# A nanobody against a CRISPR-associated protein from Ignavibacteria

Target sequence: MQKFLINYTNHPSNKWSVEQTEDALQQWTGIIDFAFPVIEPEWNREELETTFNNFLEEVKEMMACEGRELESADFLVMGDFRYTYYTVNRLKEMGLLVFSHAGRRNVVETDNKTISQFKFIRFVEYF

Starting nanobody sequence: QVKLQESGGGLVQPGESLTLSCAVSVRISSMSEVGWYRQAPGKQREMVASIDSDGKINYLDSVKGRFTVSRDNTKNTVKLQMNSLKPEDTAIYYCNAVRKRRHSKAFYWGQGTQVTVSS

Folding the sequences together gives this model.
Amino acid sequence: MQKFLINYTNHPSNKWSVEQTEDALQQWTGIIDFAFPVIEPEWNREELETTFNNFLEEVKEMMACEGRELESADFLVMGDFRYTYYTVNRLKEMGLLVFSHAGRRNVVETDNKTISQFKFIRFVEYF
Amino acid sequence: QVKLQESGGGLVQPGESLTLSCAVSVRISSMSEVGWYRQAPGKQREMVASIDSDGKINYLDSVKGRFTVSRDNTKNTVKLQMNSLKPEDTAIYYCNAVRKRRHSKAFYWGQGTQVTVSS
Repeated sequence: MQKFLINYTNHPSNKWSVEQTEDALQQWTGIIDFAFPVIEPEWNREELETTFNNFLEEVKEMMACEGRELESADFLVMGDFRYTYYTVNRLKEMGLLVFSHAGRRNVVETDNKTISQFKFIRFVEYF
Repeated sequence: QVKLQESGGGLVQPGESLTLSCAVSVRISSMSEVGWYRQAPGKQREMVASIDSDGKINYLDSVKGRFTVSRDNTKNTVKLQMNSLKPEDTAIYYCNAVRKRRHSKAFYWGQGTQVTVSS
């Protein structure tokens, strides 16, 4: 069964390292980017719920364009703590697989600045 | 379902040419953008050349005048003509297609083809 990864983060997949992309393509047939929304400080459950429901409908539409059901989508979710928690819980309640990624941060210092570089290691399912 | 298959990579000497080809399993006209990316060891993947649905072409500055991207909507292929190759062009080259919708972008990738320009 062909599965797609829904990239619900602010890291567009065309900007991923090749290592991350190759690892994903061993598990998923394709990657569909949805930008992680800006969550306003004053939002409560109702705004999060509406935002999630709109996202889910858009995912259903995109999966239908690929000739697939929602169950063929796995999710990569990273962003605002409140909305990420809400989203992961909602998706897991529906029996869908939800991932984050794990990596190492390499710090390189130069004369006038510190550069922090992220190295992707693997995708990790939320438990 | 969208599948992309690259061919034409290989080992060449500096100054030589290669043509990369990408077979696309759906009509290229249904894509918002098609093109080529590359990644050299230890570097970030970068866009090399693209053609959008209006036919507008974009190139990475370092390849302008040496590389030419084209598409054939009849044969459903995307090509990258690479002339005057340099050692710094050594990389894995990936065919890429993008389908845009209101709030999403689907990126489709081939498995890549190696281009090595000997030093």

## The site

On the target, the site joins a strand (Ile31 to Asp33), neighboring Phe4 and Phe34, and a helical face bearing Met62, Cys65 and the acidic Glu58, Glu61 and Glu66. The binder covers these with its third hypervariable loop, CDR3, while its framework meets target Asn14, Val18 and Thr21. Numbering runs sequentially along each chain and follows no antibody scheme.

All complexes here are computer models, and every binding outcome is a prediction drawn from them, not a measurement. Each variant is compared with the template, the best design up to that point.

## CDR3 along the helix and strand

Modeling suggests that, with R101H, the binder gains affinity for the target. Binder Arg101 lies against target Met62 and Cys65. The shorter histidine keeps the Met62 contact and hydrogen-bonds to Glu61, so a compact polar ring may suit this spot better than a long cation. R101H enters the template.

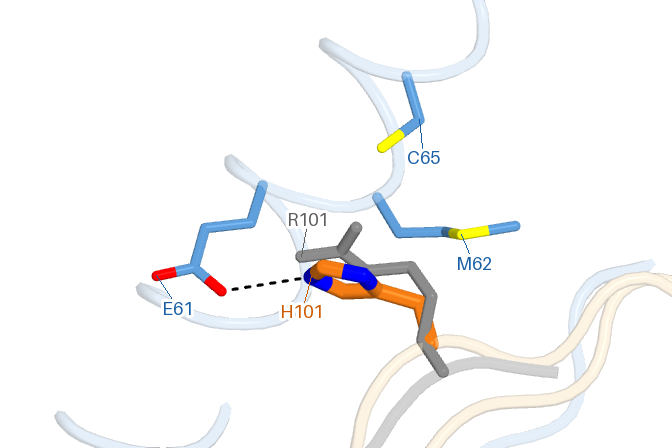
R101H beside target Glu61, Met62 and Cys65, with the old side chain gray, the new one orange and target residues blue. These views use one predicted model apiece and draw its polar contacts as dashes; the text follows the consensus of the predictions, so the two can differ.

Incorporating K105S is predicted to reduce affinity sharply. Binder Lys105 makes a backbone-to-backbone hydrogen bond with target Asp33. Serine could in principle do the same, but the variant yields no reliable bound structure to examine, and it is set aside.

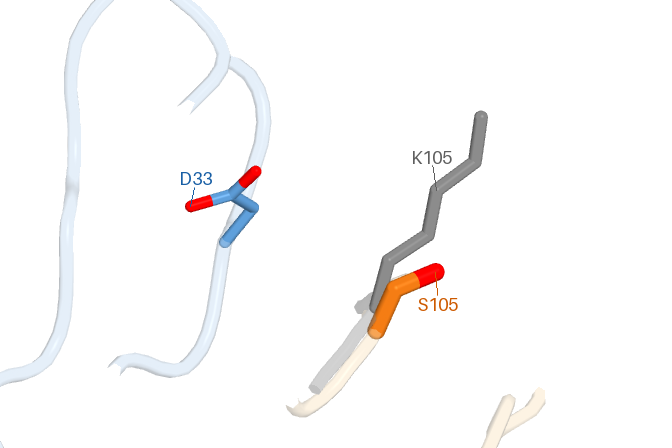
K105S beside target Asp33.

The modeled grip of the R99N+H103K+F107Y variant tightens. Binder Asn99 gives up the salt bridge to target Glu66, Lys103 rests on Glu58 without histidine's hydrogen bonds, and Tyr107 stays against Asn14 and Asp33 but loses a backbone bond to Ile31. These mostly lost contacts do not explain the gain, and no single mutation can be credited. All three are carried forward.

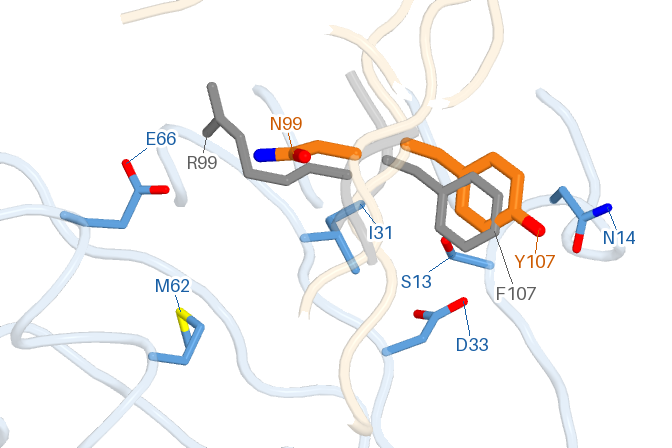
F107Y and R99N with target Ser13, Asn14, Ile31, Asp33, Met62 and Glu66.

R102H+A106D+Y107F is expected to weaken the complex greatly, and no dependable pose emerges. In the template, binder Arg102 forms salt bridges with target Glu58 and Glu61, Ala106 grazes Ile31 and Ile32, and Tyr107 covers Asn14 and Asp33. Removing a cation and placing a carboxylate near isoleucines are both plausible costs, though they cannot be separated. The template stands.

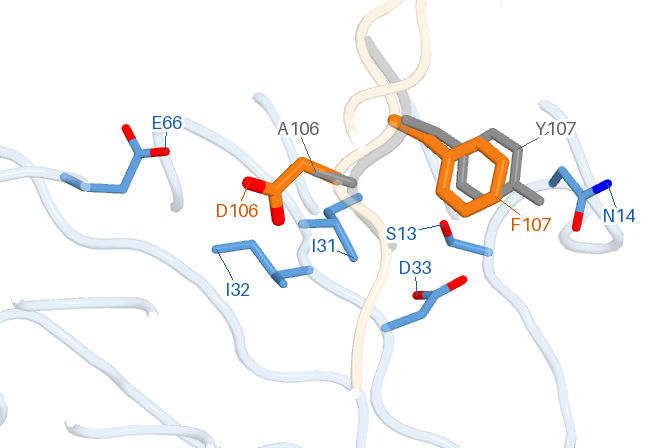
Y107F and A106D laid onto the template's pose, with target Ser13, Asn14, Ile31, Ile32, Asp33 and Glu66.

## The hydrophobic patch and the strand edge

Applied to this binder, A106L is predicted to be detrimental to binding. Where alanine hardly reaches the target, leucine fills in against Phe4, Gly30, Ile31, Ile32, Met62 and Glu66. Binder His101, however, loses its hydrogen bond to target Glu61. This version of the loop may accommodate the bulk only at a cost elsewhere, and alanine stays.

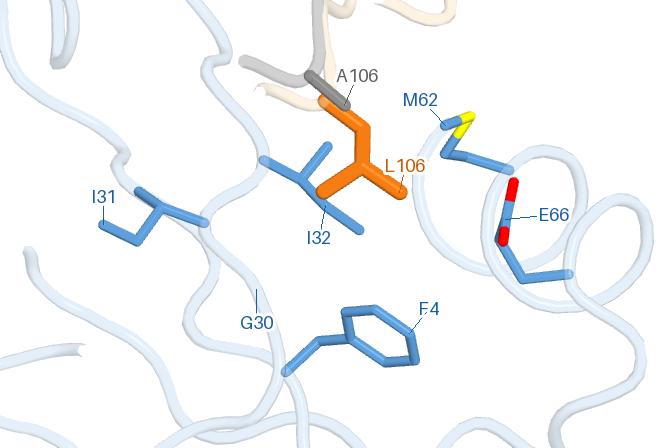
A106L among target Phe4, Gly30, Ile31, Ile32, Met62 and Glu66.

K105S, now on the updated template, is a probable severe impairment. Serine keeps the backbone bond to target Asp33, while binder His101 loses hold of Glu61. Lysine's charge may help on this acidic surface, but the contacts do not account for so large a drop. Lysine is retained.

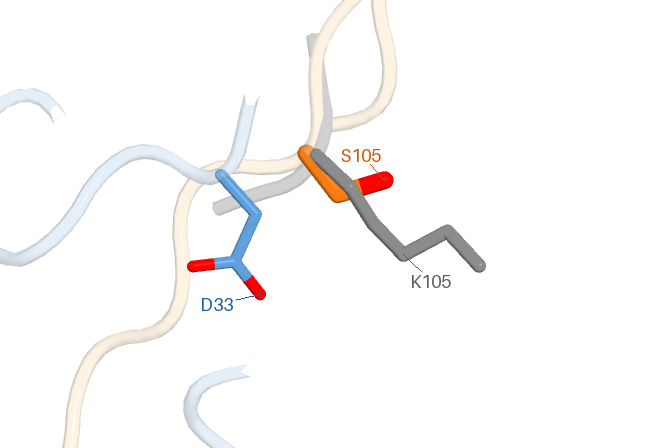
K105S next to target Asp33.

Modeling indicates that S104G raises affinity. Binder Ser104 leans on target Phe34, whereas glycine only skims Ile32, Asp33, Phe34 and Met62. Elsewhere, binder Asn99 gains a hydrogen bond to target Glu66 and Arg102 settles against Glu58, although His101 loses its bond to Glu61. Glycine's small size and backbone freedom may let the loop seat better. It joins the template.

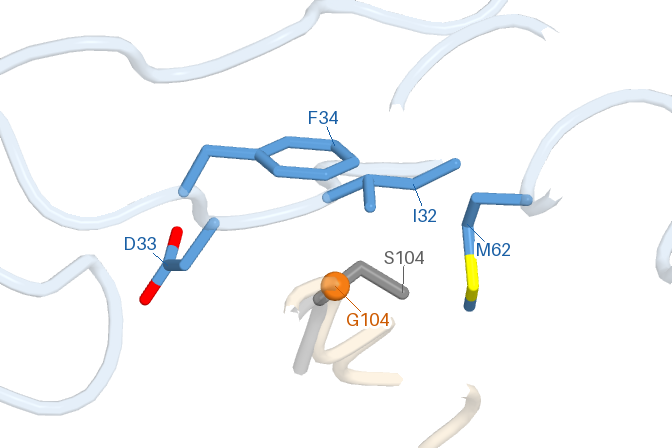
S104G with target Ile32, Asp33, Phe34 and Met62.

Incorporating R102G+K105S+A106L should leave predicted affinity about the same. Binder Gly102 forfeits the salt bridge to target Glu58, Ser105 keeps the backbone bond to Asp33, and Leu106 spreads over the patch around Phe4 and Ile32. Because K105S alone fares so poorly on earlier templates, something here may be compensating, possibly leucine's packing. None of these mutations is adopted.

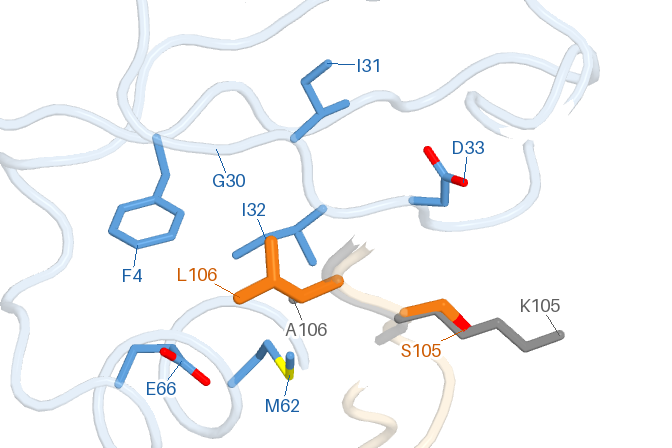
A106L and K105S with target Phe4, Gly30, Ile31, Ile32, Asp33, Met62 and Glu66.

The grip of the N99R+G104A+K105S variant is predicted to loosen. Binder Arg99 restores the salt bridge to target Glu66, Ala104 presses on Phe34 and Met62, and Ser105 still pairs with Asp33. Binder Arg102 loses its packing against Glu58 and Glu61. The single-mutation results make positions 104 and 105 the likelier culprits, and the template is unchanged.

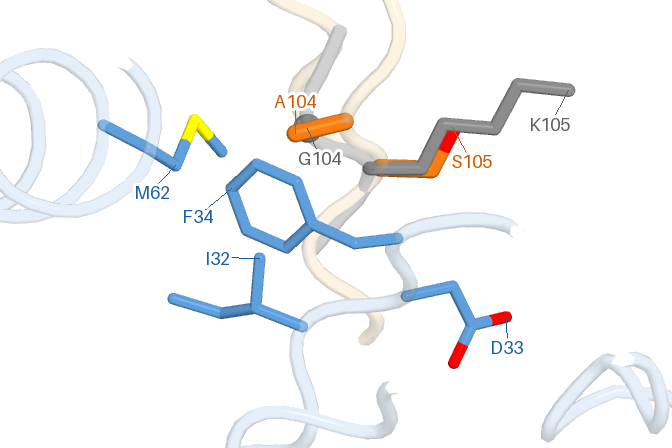
G104A and K105S with target Ile32, Asp33, Phe34 and Met62.

## Around Glu66 and Met62

I57T+N99R+A106L is expected to strengthen the complex. Binder position 57, in CDR2, makes no lasting target contact with either side chain. Arg99 replaces a hydrogen bond to target Glu66 with a salt bridge and packing, and Leu106 nestles against Phe4, Gly30, Ile32, Met62 and Glu66. Leucine is unfavorable alongside Ser104, so Gly104 may now give it room, although this variant does not isolate its contribution. All three enter the template.

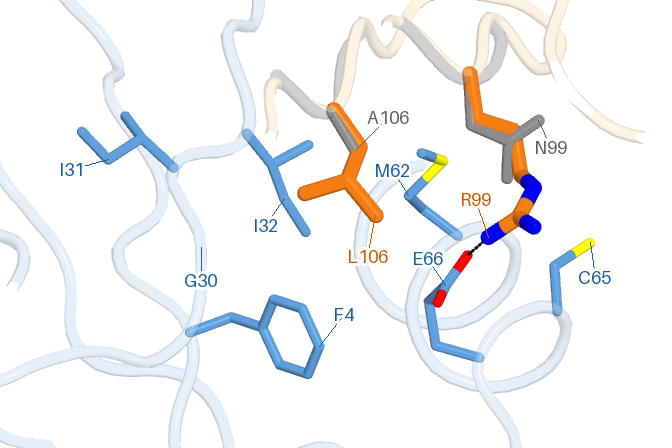
A106L and N99R with target Phe4, Gly30, Ile31, Ile32, Met62, Cys65 and Glu66.

Applied to this template, L106M is predicted to hinder binding. Methionine still touches target Phe4, Gly30 and Ile32 but lets go of Met62 and Glu66, and binder Tyr107 loses its backbone bond to Ile31. Branched leucine seems to span the gap between strand and helix better, and it stays.

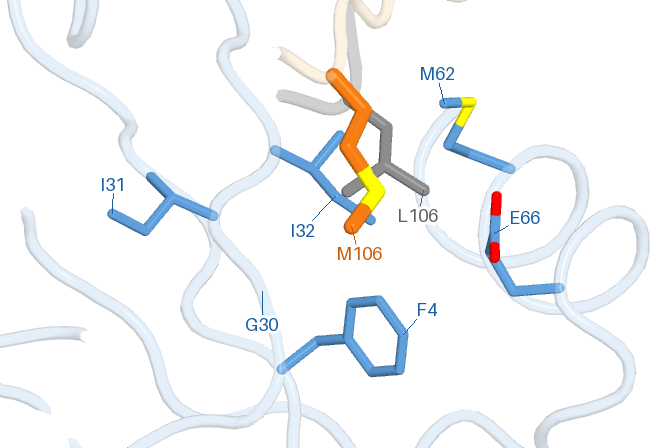
L106M among target Phe4, Gly30, Ile31, Ile32, Met62 and Glu66.

K56S+K103S+K105S is a probable impairment. Binder position 56 has no stable target contact before or after. Ser103 keeps lysine's contacts with target Phe34 and Glu58 and adds a hydrogen bond to Glu58, while Ser105 preserves the bond to Asp33. Binder Leu106 slips off Met62. With so little changing locally, the loss of three positive charges facing an acidic site is a plausible cause. The lysines remain.

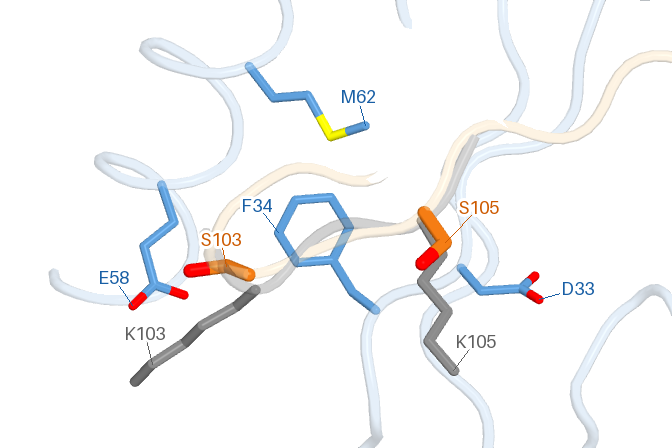
K103S and K105S with target Asp33, Phe34, Glu58 and Met62.

Modeling suggests that, with R99P, the binder loses a great deal of affinity. Arginine's salt bridge and packing with target Glu66 vanish, and proline makes no consistent contact. Since Asn99 serves in earlier templates without a salt bridge, proline's rigid backbone and missing amide hydrogen probably add to the damage. Arginine is kept.

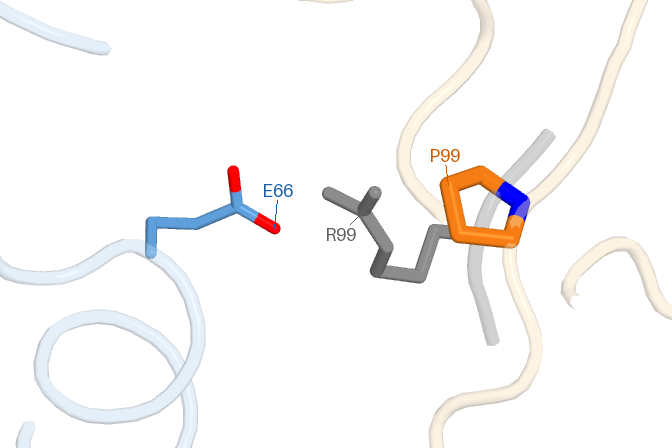
R99P beside target Glu66.

## The Phe34 loop, the glutamates and Asn14

Incorporating K56G+G104A+L106A is predicted to reduce affinity. Binder position 56 again stays clear of the target. Ala104 pushes against target Phe34 and Met62, binder Lys103 leaves Phe34, and Ala106 only brushes the patch that leucine fills. Bulk added at 104 and removed at 106 could both contribute, and the variant is set aside.

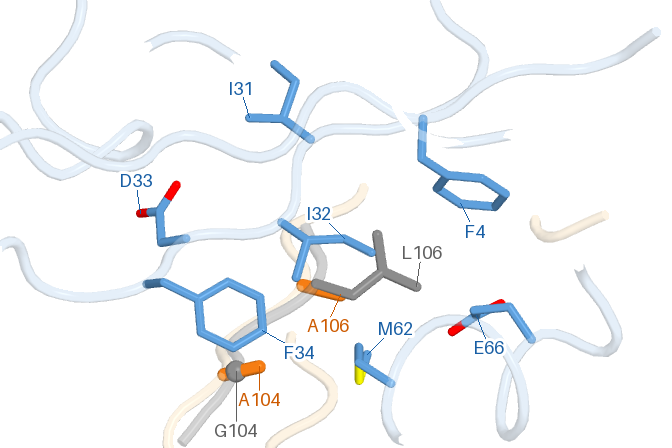
L106A and G104A with target Phe4, Ile31, Ile32, Asp33, Phe34, Met62 and Glu66.

The modeled grip of the R99H+H101N+R102N variant loosens dramatically. Binder His99 touches target Cys65 and hydrogen-bonds to Glu66, Asn101 bonds to Glu58 instead of Glu61, and Asn102 scarcely reaches Glu58. Both arginine salt bridges are gone, and neutral hydrogen bonds appear to be poor substitutes when these changes come together. The template holds.

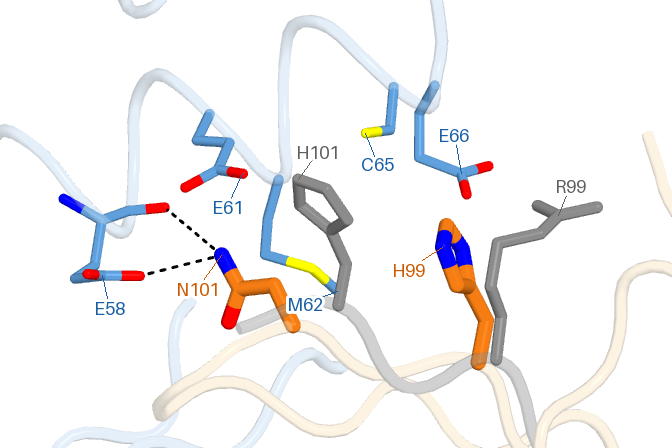
H101N and R99H with target Glu58, Glu61, Met62, Cys65 and Glu66.

Y107S is expected to leave the complex essentially as strong as before. Serine gives up the ring's packing on target Asn14 and Asp33 but preserves the backbone bond to Ile31, and binder Tyr108 loses its hydrogen bond to Glu66. The ring at 107 thus seems dispensable, but with no gain, tyrosine stays.

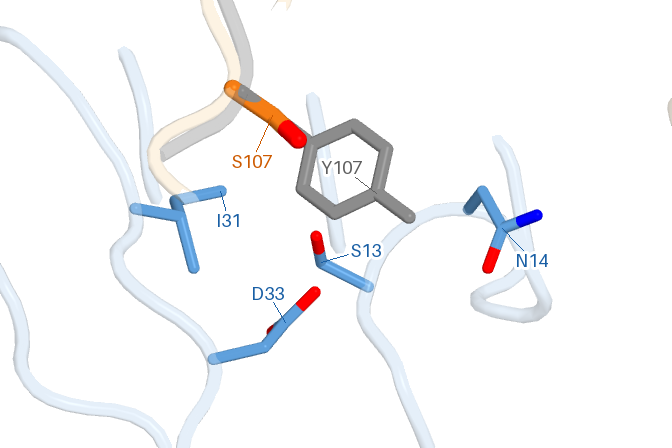
Y107S with target Ser13, Asn14, Ile31 and Asp33.

## The whole interface

The best design overall carries I57T+R101H+H103K+S104G+A106L+F107Y. It is predicted to bind far better than the starting nanobody, and its interface is modeled with confidence.

Final sequence: QVKLQESGGGLVQPGESLTLSCAVSVRISSMSEVGWYRQAPGKQREMVASIDSDGKTNYLDSVKGRFTVSRDNTKNTVKLQMNSLKPEDTAIYYCNAVRKHRKGKLYYWGQGTQVTVSS

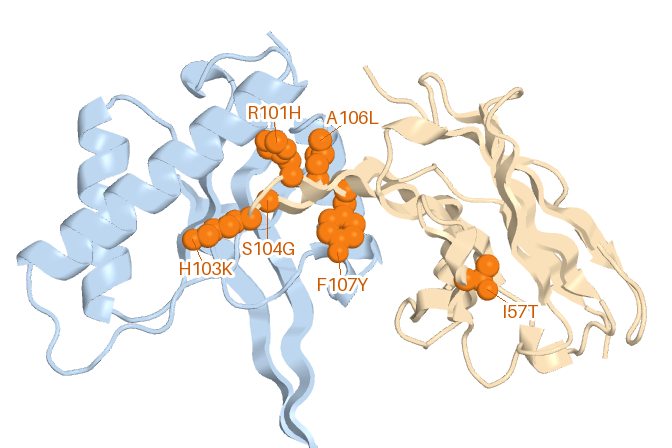
The final complex, with the target pale blue, the binder pale orange and side chains that differ from the start as orange spheres.

The predictions favor a positively charged CDR3 that lies along the target's strand and reaches its acidic helix. Binder Arg99 and Arg102 pair with target Glu66 and Glu58, His101 bonds to Glu61, and Lys103 rests on Phe34 and Glu58. Binder positions 105 and 107 hold target Asp33 and Ile31 through the backbone, with lysine preferred at 105 and even serine tolerated at 107. Glycine is favored at 104 and, in its company, leucine at 106 for the patch around target Phe4, Ile32 and Met62. The binder's framework residues Tyr37, Gln39, Arg45, Tyr94 and Trp109, never varied here, complete the interface around target Asn14, Val18 and Thr21.

The models argue against proline at binder position 99, serine at 105, methionine at 106 and stripping several positive charges at once. Alanine at 104 and aspartate at 106 also look unfavorable, though each appears only in combination with other mutations.